# Engineering a nanobody against a nucleoside diphosphate kinase regulator

The target was a nucleoside diphosphate kinase regulator from Planctomycetota, possibly a single domain of the full protein.

Target sequence: MAAKKIQVTQVDHERLTRLIDSTRNVSTQDQAFLDKLRTELVRARIISSKRVKPDVVTMNSTIKLRDLDNGELHEYQLVYPQDADPENNKLSILAPVGTALLGFSVGDTVEWPVPAGLRHLKIEEIIYQPESAGDYTL

Starting nanobody: QVQLQESGGGLVQPGGSLRLSCAASGSKHPFPEMGWYRQPPGKQREWVATITSGGTAEYADSVKGRFAISRDNAKNTVYLQMNDLKPEDTAVYYCNAESPATNSWGQGTQVTVSS

Folding the sequences together gives this model.
Amino acid sequence: MAAKKIQVTQVDHERLTRLIDSTRNVSTQDQAFLDKLRTELVRARIISSKRVKPDVVTMNSTIKLRDLDNGELHEYQLVYPQDADPENNKLSILAPVGTALLGFSVGDTVEWPVPAGLRHLKIEEIIYQPESAGDYTL
Amino acid sequence: QVQLQESGGGLVQPGGSLRLSCAASGSKHPFPEMGWYRQPPGKQREWVATITSGGTAEYADSVKGRFAISRDNAKNTVYLQMNDLKPEDTAVYYCNAESPATNSWGQGTQVTVSS
């Protein structure tokens, strides 16, 4: 069975494609993450903002991530780079884990590569998904 | 922007001790993982020790029993107590901080173990 296609809203798909095409001055590791994101976007299931399921991570969603190695729970908002604010846990789509979250669902495990090895994070909960709240203008 | 500043490096005789510090600025929350890495002369950067925000520490085999990593989450600072230093510990030591949102490296601090 072929790998599951991520679900991306039409608005997010358009904005992310422009972002990827315009991104410059990235590290080799970041380039690998961008290449993976580009590949997933090309094959993604594009859906309207009104049809995306509430358990899917979309741009500007706020989520709880559980570190499976130590059980710690952390809250992040997945944002476009212009809105990034690591001090307030606003995680850019271009950040280390950002490219791995989009289009995944509650219950999924995502990989977080760090220099010391590979960490595993579970998407525990989506606290806020703009589409579920009726916020289609983000 | 997250910035890391190491301190505490220097020249020490074999068997001596040093304590490295690394303060992180630009984040309101403790980093889920902080750590120390080192680059010996002419070699690739290698892992030394990591510590999670919950206090779980892990060490490379070459430093177990001699080095101790600790952190102060309120100050967003990680420490490396290095005891019983050996010439092979000579390296530039780099602080690293990792979160899902960002990562950062310090510019490094030189540790030289020589008689």

The target's site combined aromatic and aliphatic strand residues (H74, Y76, L91, W112, V114), helical V97 and loop residues P86, P115 and A116 with the charged side chains of E72, E87 and R119. Numbering runs sequentially along each chain and follows no antibody scheme.

All structures and binding outcomes here were computed predictions, and none was measured. Each mutant was compared with the working design, the best sequence up to that point.

## CDR3 and CDR1 at the aromatic surface

K28Y+P100W, in the nanobody's CDR1 and CDR3, was far inferior to the starting design by the score. K28 had rested against target E87, while P100 had nestled among target Y76, V97 and W112 and shared a backbone hydrogen bond with V97. The mutant could not be placed reliably on the target, and neither mutation could be blamed alone.

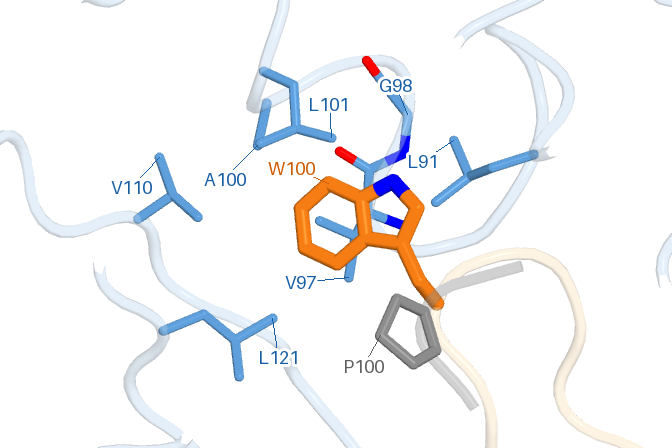
P100W overlaid on the earlier pose, with the old side chain gray, the new one orange and target residues, including L91, V97 and L121, blue. Here and below, any dashes link polar atoms that lie close in one sampled model; the discussion ignores those that don't recur across predictions.

N96Y, at the base of CDR3, was predicted to impair binding severely. The asparagine had only grazed target P115, yet tyrosine left no dependable model of the complex. That slight contact did not explain the loss, although a bulky ring might have disturbed the loop.

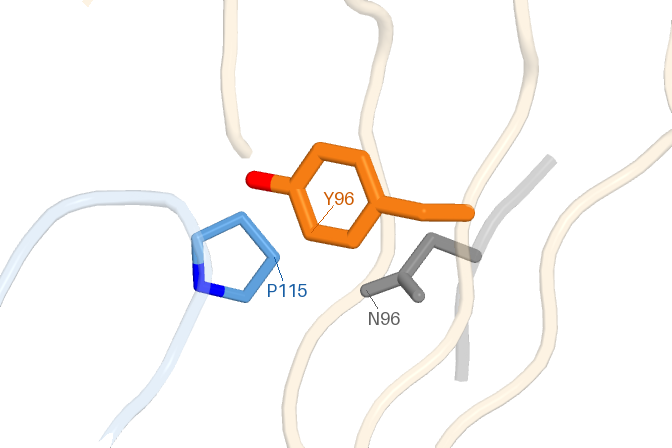
N96Y beside target P115.

P100L in CDR3 was also far inferior by the score. Proline had fitted against target Y76, V97 and W112, whereas the leucine mutant found no convincing placement. Hydrophobicity alone was apparently insufficient, perhaps because proline's ring also restrains the backbone.

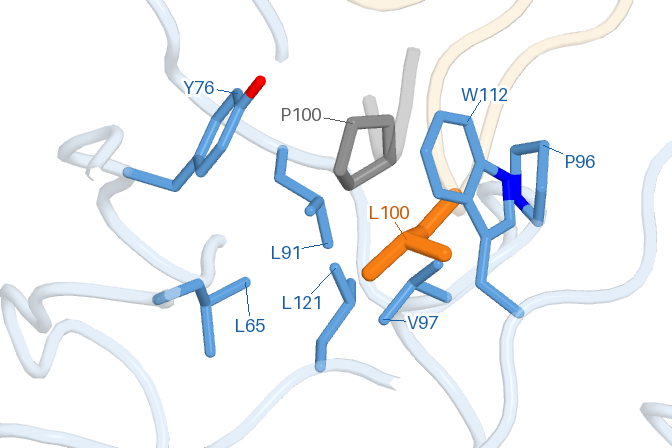
P100L superimposed on the earlier pose, near target Y76, V97 and W112.

In CDR1, P32S greatly impaired predicted binding. The proline had lain against target H74 and W112, and with serine the binding mode became uncertain. A short hydroxyl side chain probably offered too little in exchange for these ring contacts.

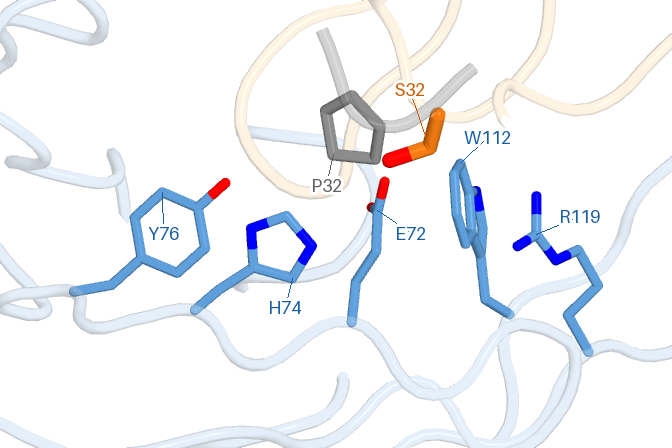
P32S with target H74, Y76 and W112.

T102I in CDR3 left the score essentially unchanged. Both branched side chains leaned on target P86, suggesting that this contact was indifferent to the hydroxyl group. The starting sequence remained the working design.

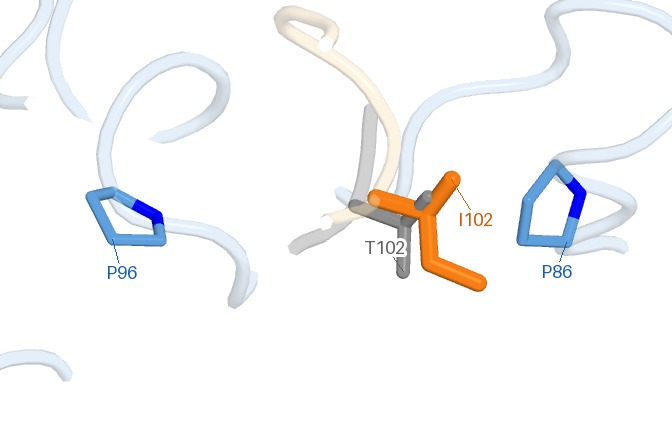
T102I near target P86 and P96.

## CDR1 and the target's charged residues

G26K+E33I, both in CDR1, was predicted to improve binding and became the working design. Position 26 only brushed target E87 before and after. Position 33 exchanged a salt bridge with target R119 for packing against both W112 and R119. Isoleucine can cover an indole ring and the aliphatic stem of arginine without the cost of desolvating a carboxylate. This may have contributed, but neither mutation was tested alone.

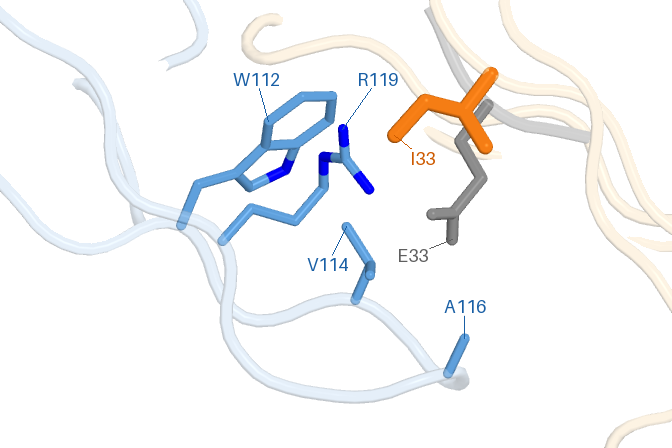
E33I among target W112, V114, A116 and R119.

## The CDR3 tip

P100M was inferior to the new working design by the score. Methionine kept proline's contacts with target Y76, V97 and W112, reached H74 and L121, and restored the backbone hydrogen bond to V97, which the working design now lacked. However, nanobody A101 lost its packing on target L91. The longer reach may have come at the expense of the loop's fit.

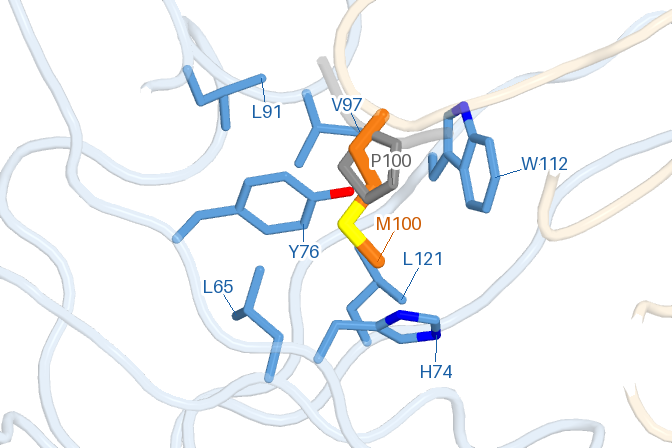
P100M with target H74, Y76, V97, W112 and L121.

P100G was predicted to impair binding sharply, and no trustworthy complex emerged. Glycine has no side chain to set against target Y76, V97 and W112, and its flexibility probably loosened the tip as well.

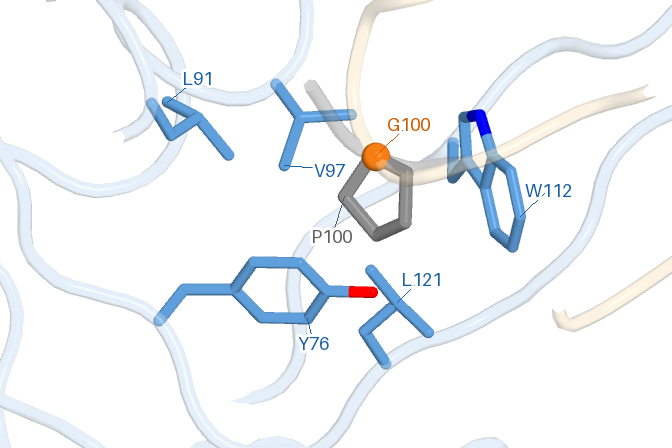
P100G laid onto the earlier pose, beside target Y76, V97 and W112.

S99E+A101G, flanking the same proline, was inferior by the score. Position 99 remained marginal, skimming target Y76 and W112 and now also P86. A101 had packed against target P86 and L91, but glycine only glanced off L91 and A95, while nanobody P100 gained contact with L91. The missing methyl group, the added charge or both could have been responsible.

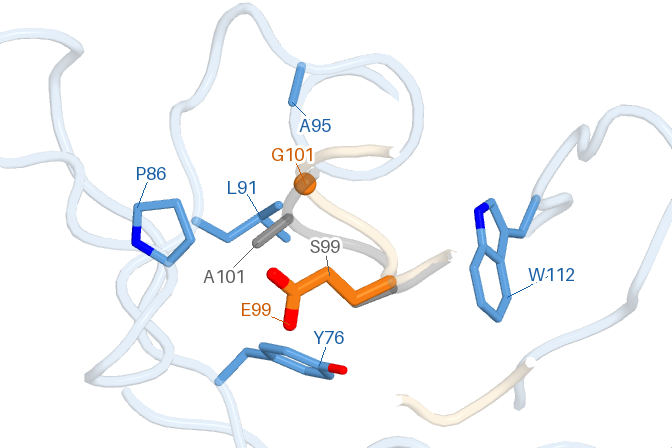
S99E+A101G near target Y76, P86, L91, A95 and W112.

With P100A, predicted binding was heavily impaired. Proline's seat on target Y76, V97 and W112 gave way to an unresolved binding mode. A small nonpolar side chain thus seemed no substitute for the ring, and the working design still carried only G26K+E33I.

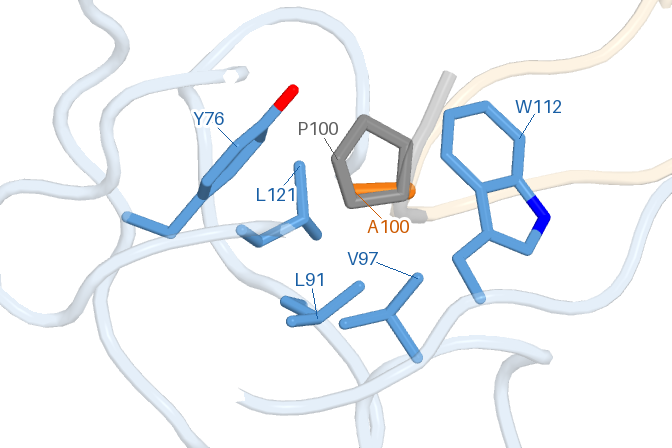
P100A with target Y76, V97 and W112.

## CDR1 beside the target's E87 loop

K28I in CDR1 was far superior by the score and was carried forward. The backbone of K28 had been hydrogen-bonded to target E87, whereas I28 made no persistent contact with the target. Instead, nanobody K26 formed a salt bridge with E87, and nanobody P30 packed against the same glutamate. The benefit therefore appeared indirect, plausibly a rearrangement of CDR1 that presented neighboring residues better.

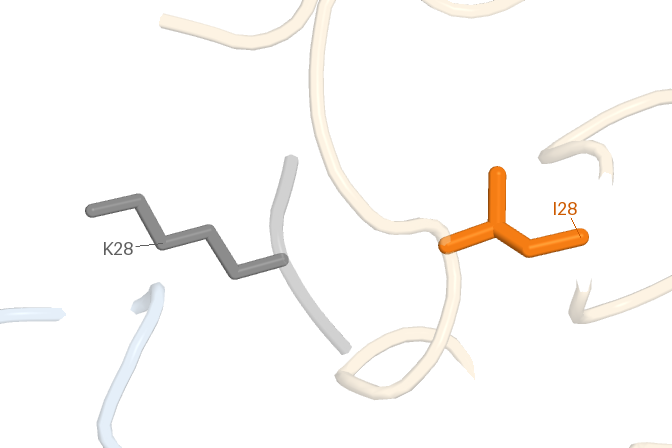
K28I with the old binder laid onto the new pose and no target residue near enough to draw.

## CDR3 and CDR2 along the target's strands

A101Y in CDR3 was predicted to impair binding strongly. Tyrosine retained alanine's contacts with target P86 and L91 and added Y76, but nanobody T102 lost its hold on P86. The large ring may have been accommodated only by displacing its neighbor.

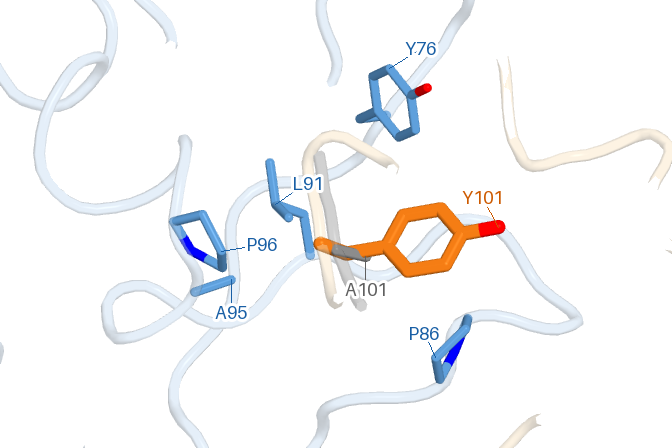
A101Y among target Y76, P86 and L91.

A101P was likewise far inferior by the score. Where alanine had sat against target P86 and L91, proline yielded no credible bound arrangement. A second consecutive proline removes a backbone NH and restricts the turn, which probably distorted the tip.

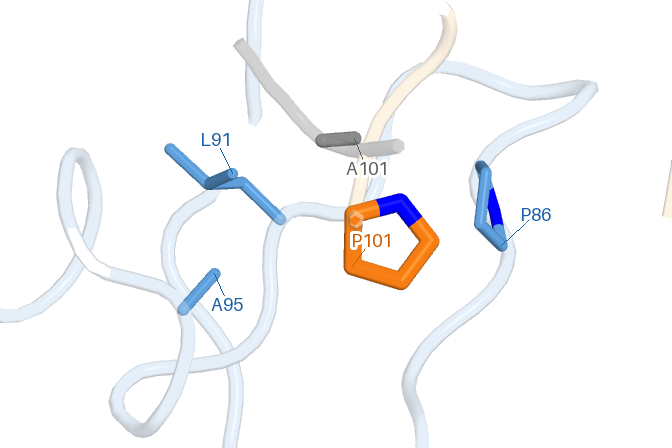
P101 of the A101P mutant overlaid on the earlier pose, near target P86, L91 and A95.

T52N+P100Y, spanning CDR2 and CDR3, severely impaired predicted binding. T52 had hydrogen-bonded to target E72, while asparagine scarcely reached target N70. Y100 kept proline's partners, added target L65, H74 and L121, and made a backbone hydrogen bond with V97. Elsewhere, nanobody P30, P32 and Y37 lost packing against target E87, H74 and A116, respectively. These scattered losses suggested a shift of the whole nanobody, though the effects of the two mutations could not be separated.

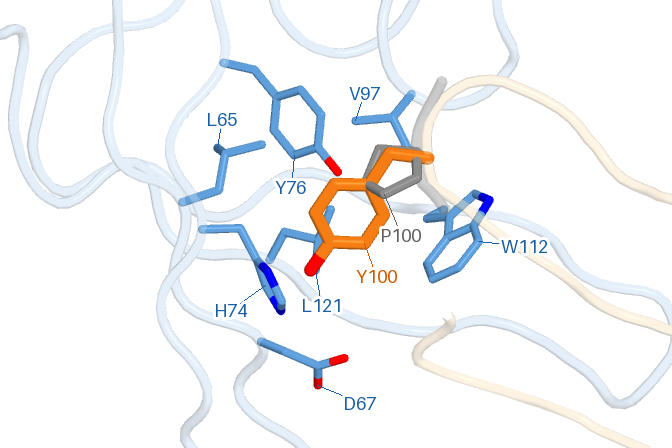
P100Y with target L65, H74, Y76, V97, W112 and L121.

By the score, E98M in CDR3 was far inferior. Methionine preserved glutamate's packing on target V114 and P115 and added W112. Nanobody V2, I33 and W47 also gained contacts with target E87, V114 and P115, respectively. However, I33 left target R119, and framework Y37 lost both its packing on target A116 and its hydrogen bond to that residue's backbone. The new contacts apparently did not compensate.

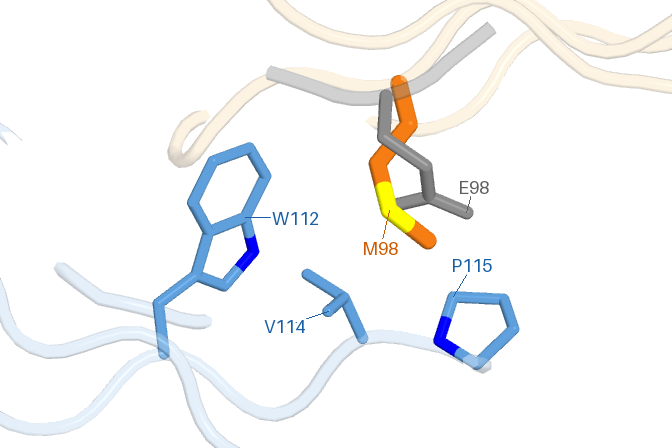
E98M beside target W112, V114 and P115.

## CDR1 and CDR2 around target W112 and E72

P32N in CDR1 made no appreciable difference to the score and was not retained. Asparagine gave up proline's contact with target H74, stayed against W112 and formed a hydrogen bond with Y76. That bond may have supplied compensation that the shorter serine could not.

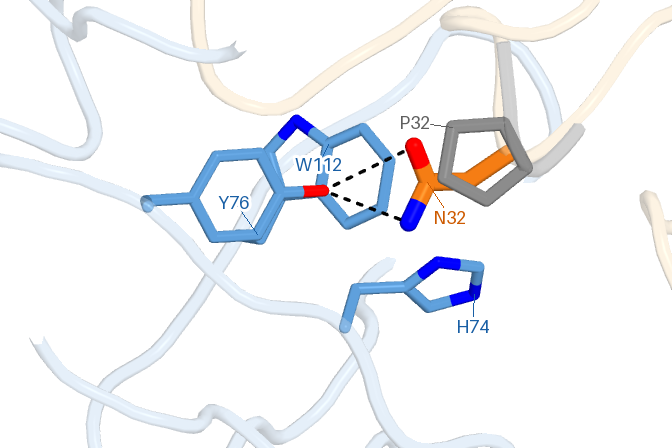
P32N near target H74, Y76 and W112.

At the adjacent position, I33F was predicted to impair binding greatly. Phenylalanine met target W112 and R119 as isoleucine had, but framework Y37 no longer packed against target A116. The larger side chain may have propped that part of the interface open.

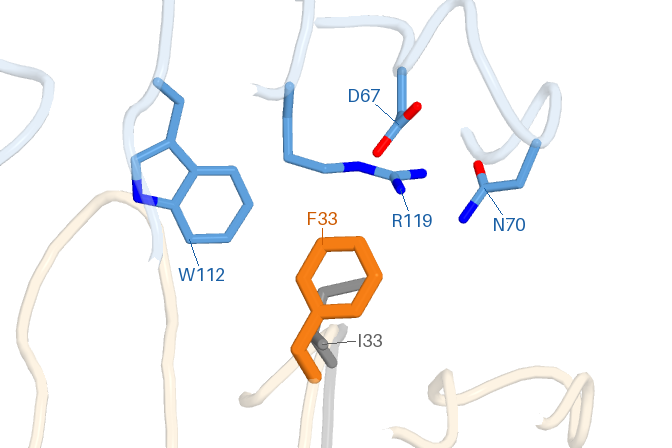
I33F with target D67, N70, W112 and R119.

T52S in CDR2 was superior by the score and was adopted. Threonine and serine both hydrogen-bonded to target E72, so the contacts did not account for the gain. Removing the methyl group may have let the hydroxyl orient more freely.

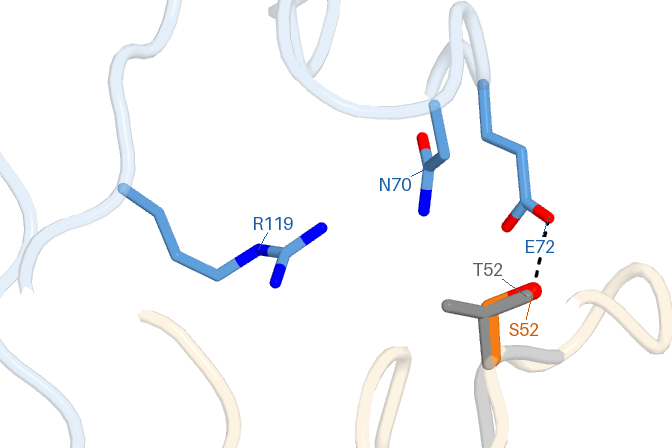
T52S beside target N70, E72 and R119.

## The interface as a whole

The best design carried G26K+K28I+E33I+T52S. It was far superior to the starting nanobody by the score, and its interface was modelled with confidence.

Final nanobody: QVQLQESGGGLVQPGGSLRLSCAASKSIHPFPIMGWYRQPPGKQREWVATISSGGTAEYADSVKGRFAISRDNAKNTVYLQMNDLKPEDTAVYYCNAESPATNSWGQGTQVTVSS

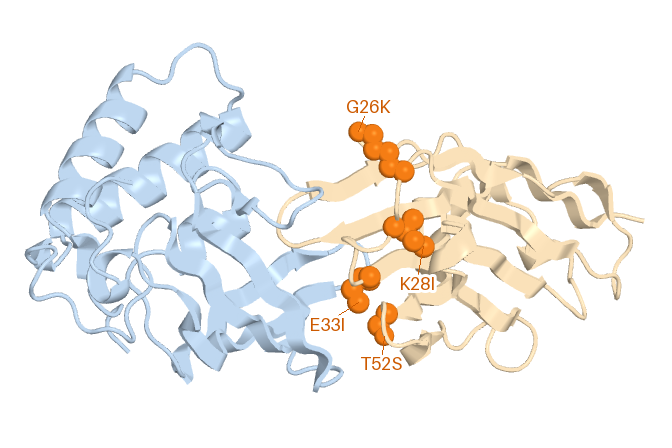
The final complex, with the target pale blue, the nanobody pale orange and side chains that differ from the start as orange spheres.

For this target, the predictions favored a compact CDR3 tip, with proline at 100 against target Y76, V97 and W112, and alanine at 101 against target P86 and L91. Position 102 accepted threonine or isoleucine. Glutamate was preferred to methionine at 98, where it joined framework Y37, W47 and W105 around target V114, P115 and A116.

In CDR1, they favored proline or asparagine at 32 and isoleucine over phenylalanine at 33, both positions facing target W112. Isoleucine was preferred to lysine at 28, apparently through its effect on the loop: P30 packing on target E87 persisted in the final model, although the K26 salt bridge did not. In CDR2, they favored small hydrogen-bond donors for target E72, supplied by S52, S53 and the backbone of G54.

The predictions argued against replacing nanobody P100, placing tyrosine or proline at 101, and introducing tyrosine at 96 or serine at 32. They also disfavored larger side chains that gained local contacts while the interface lost others, particularly the packing of framework Y37 against target A116.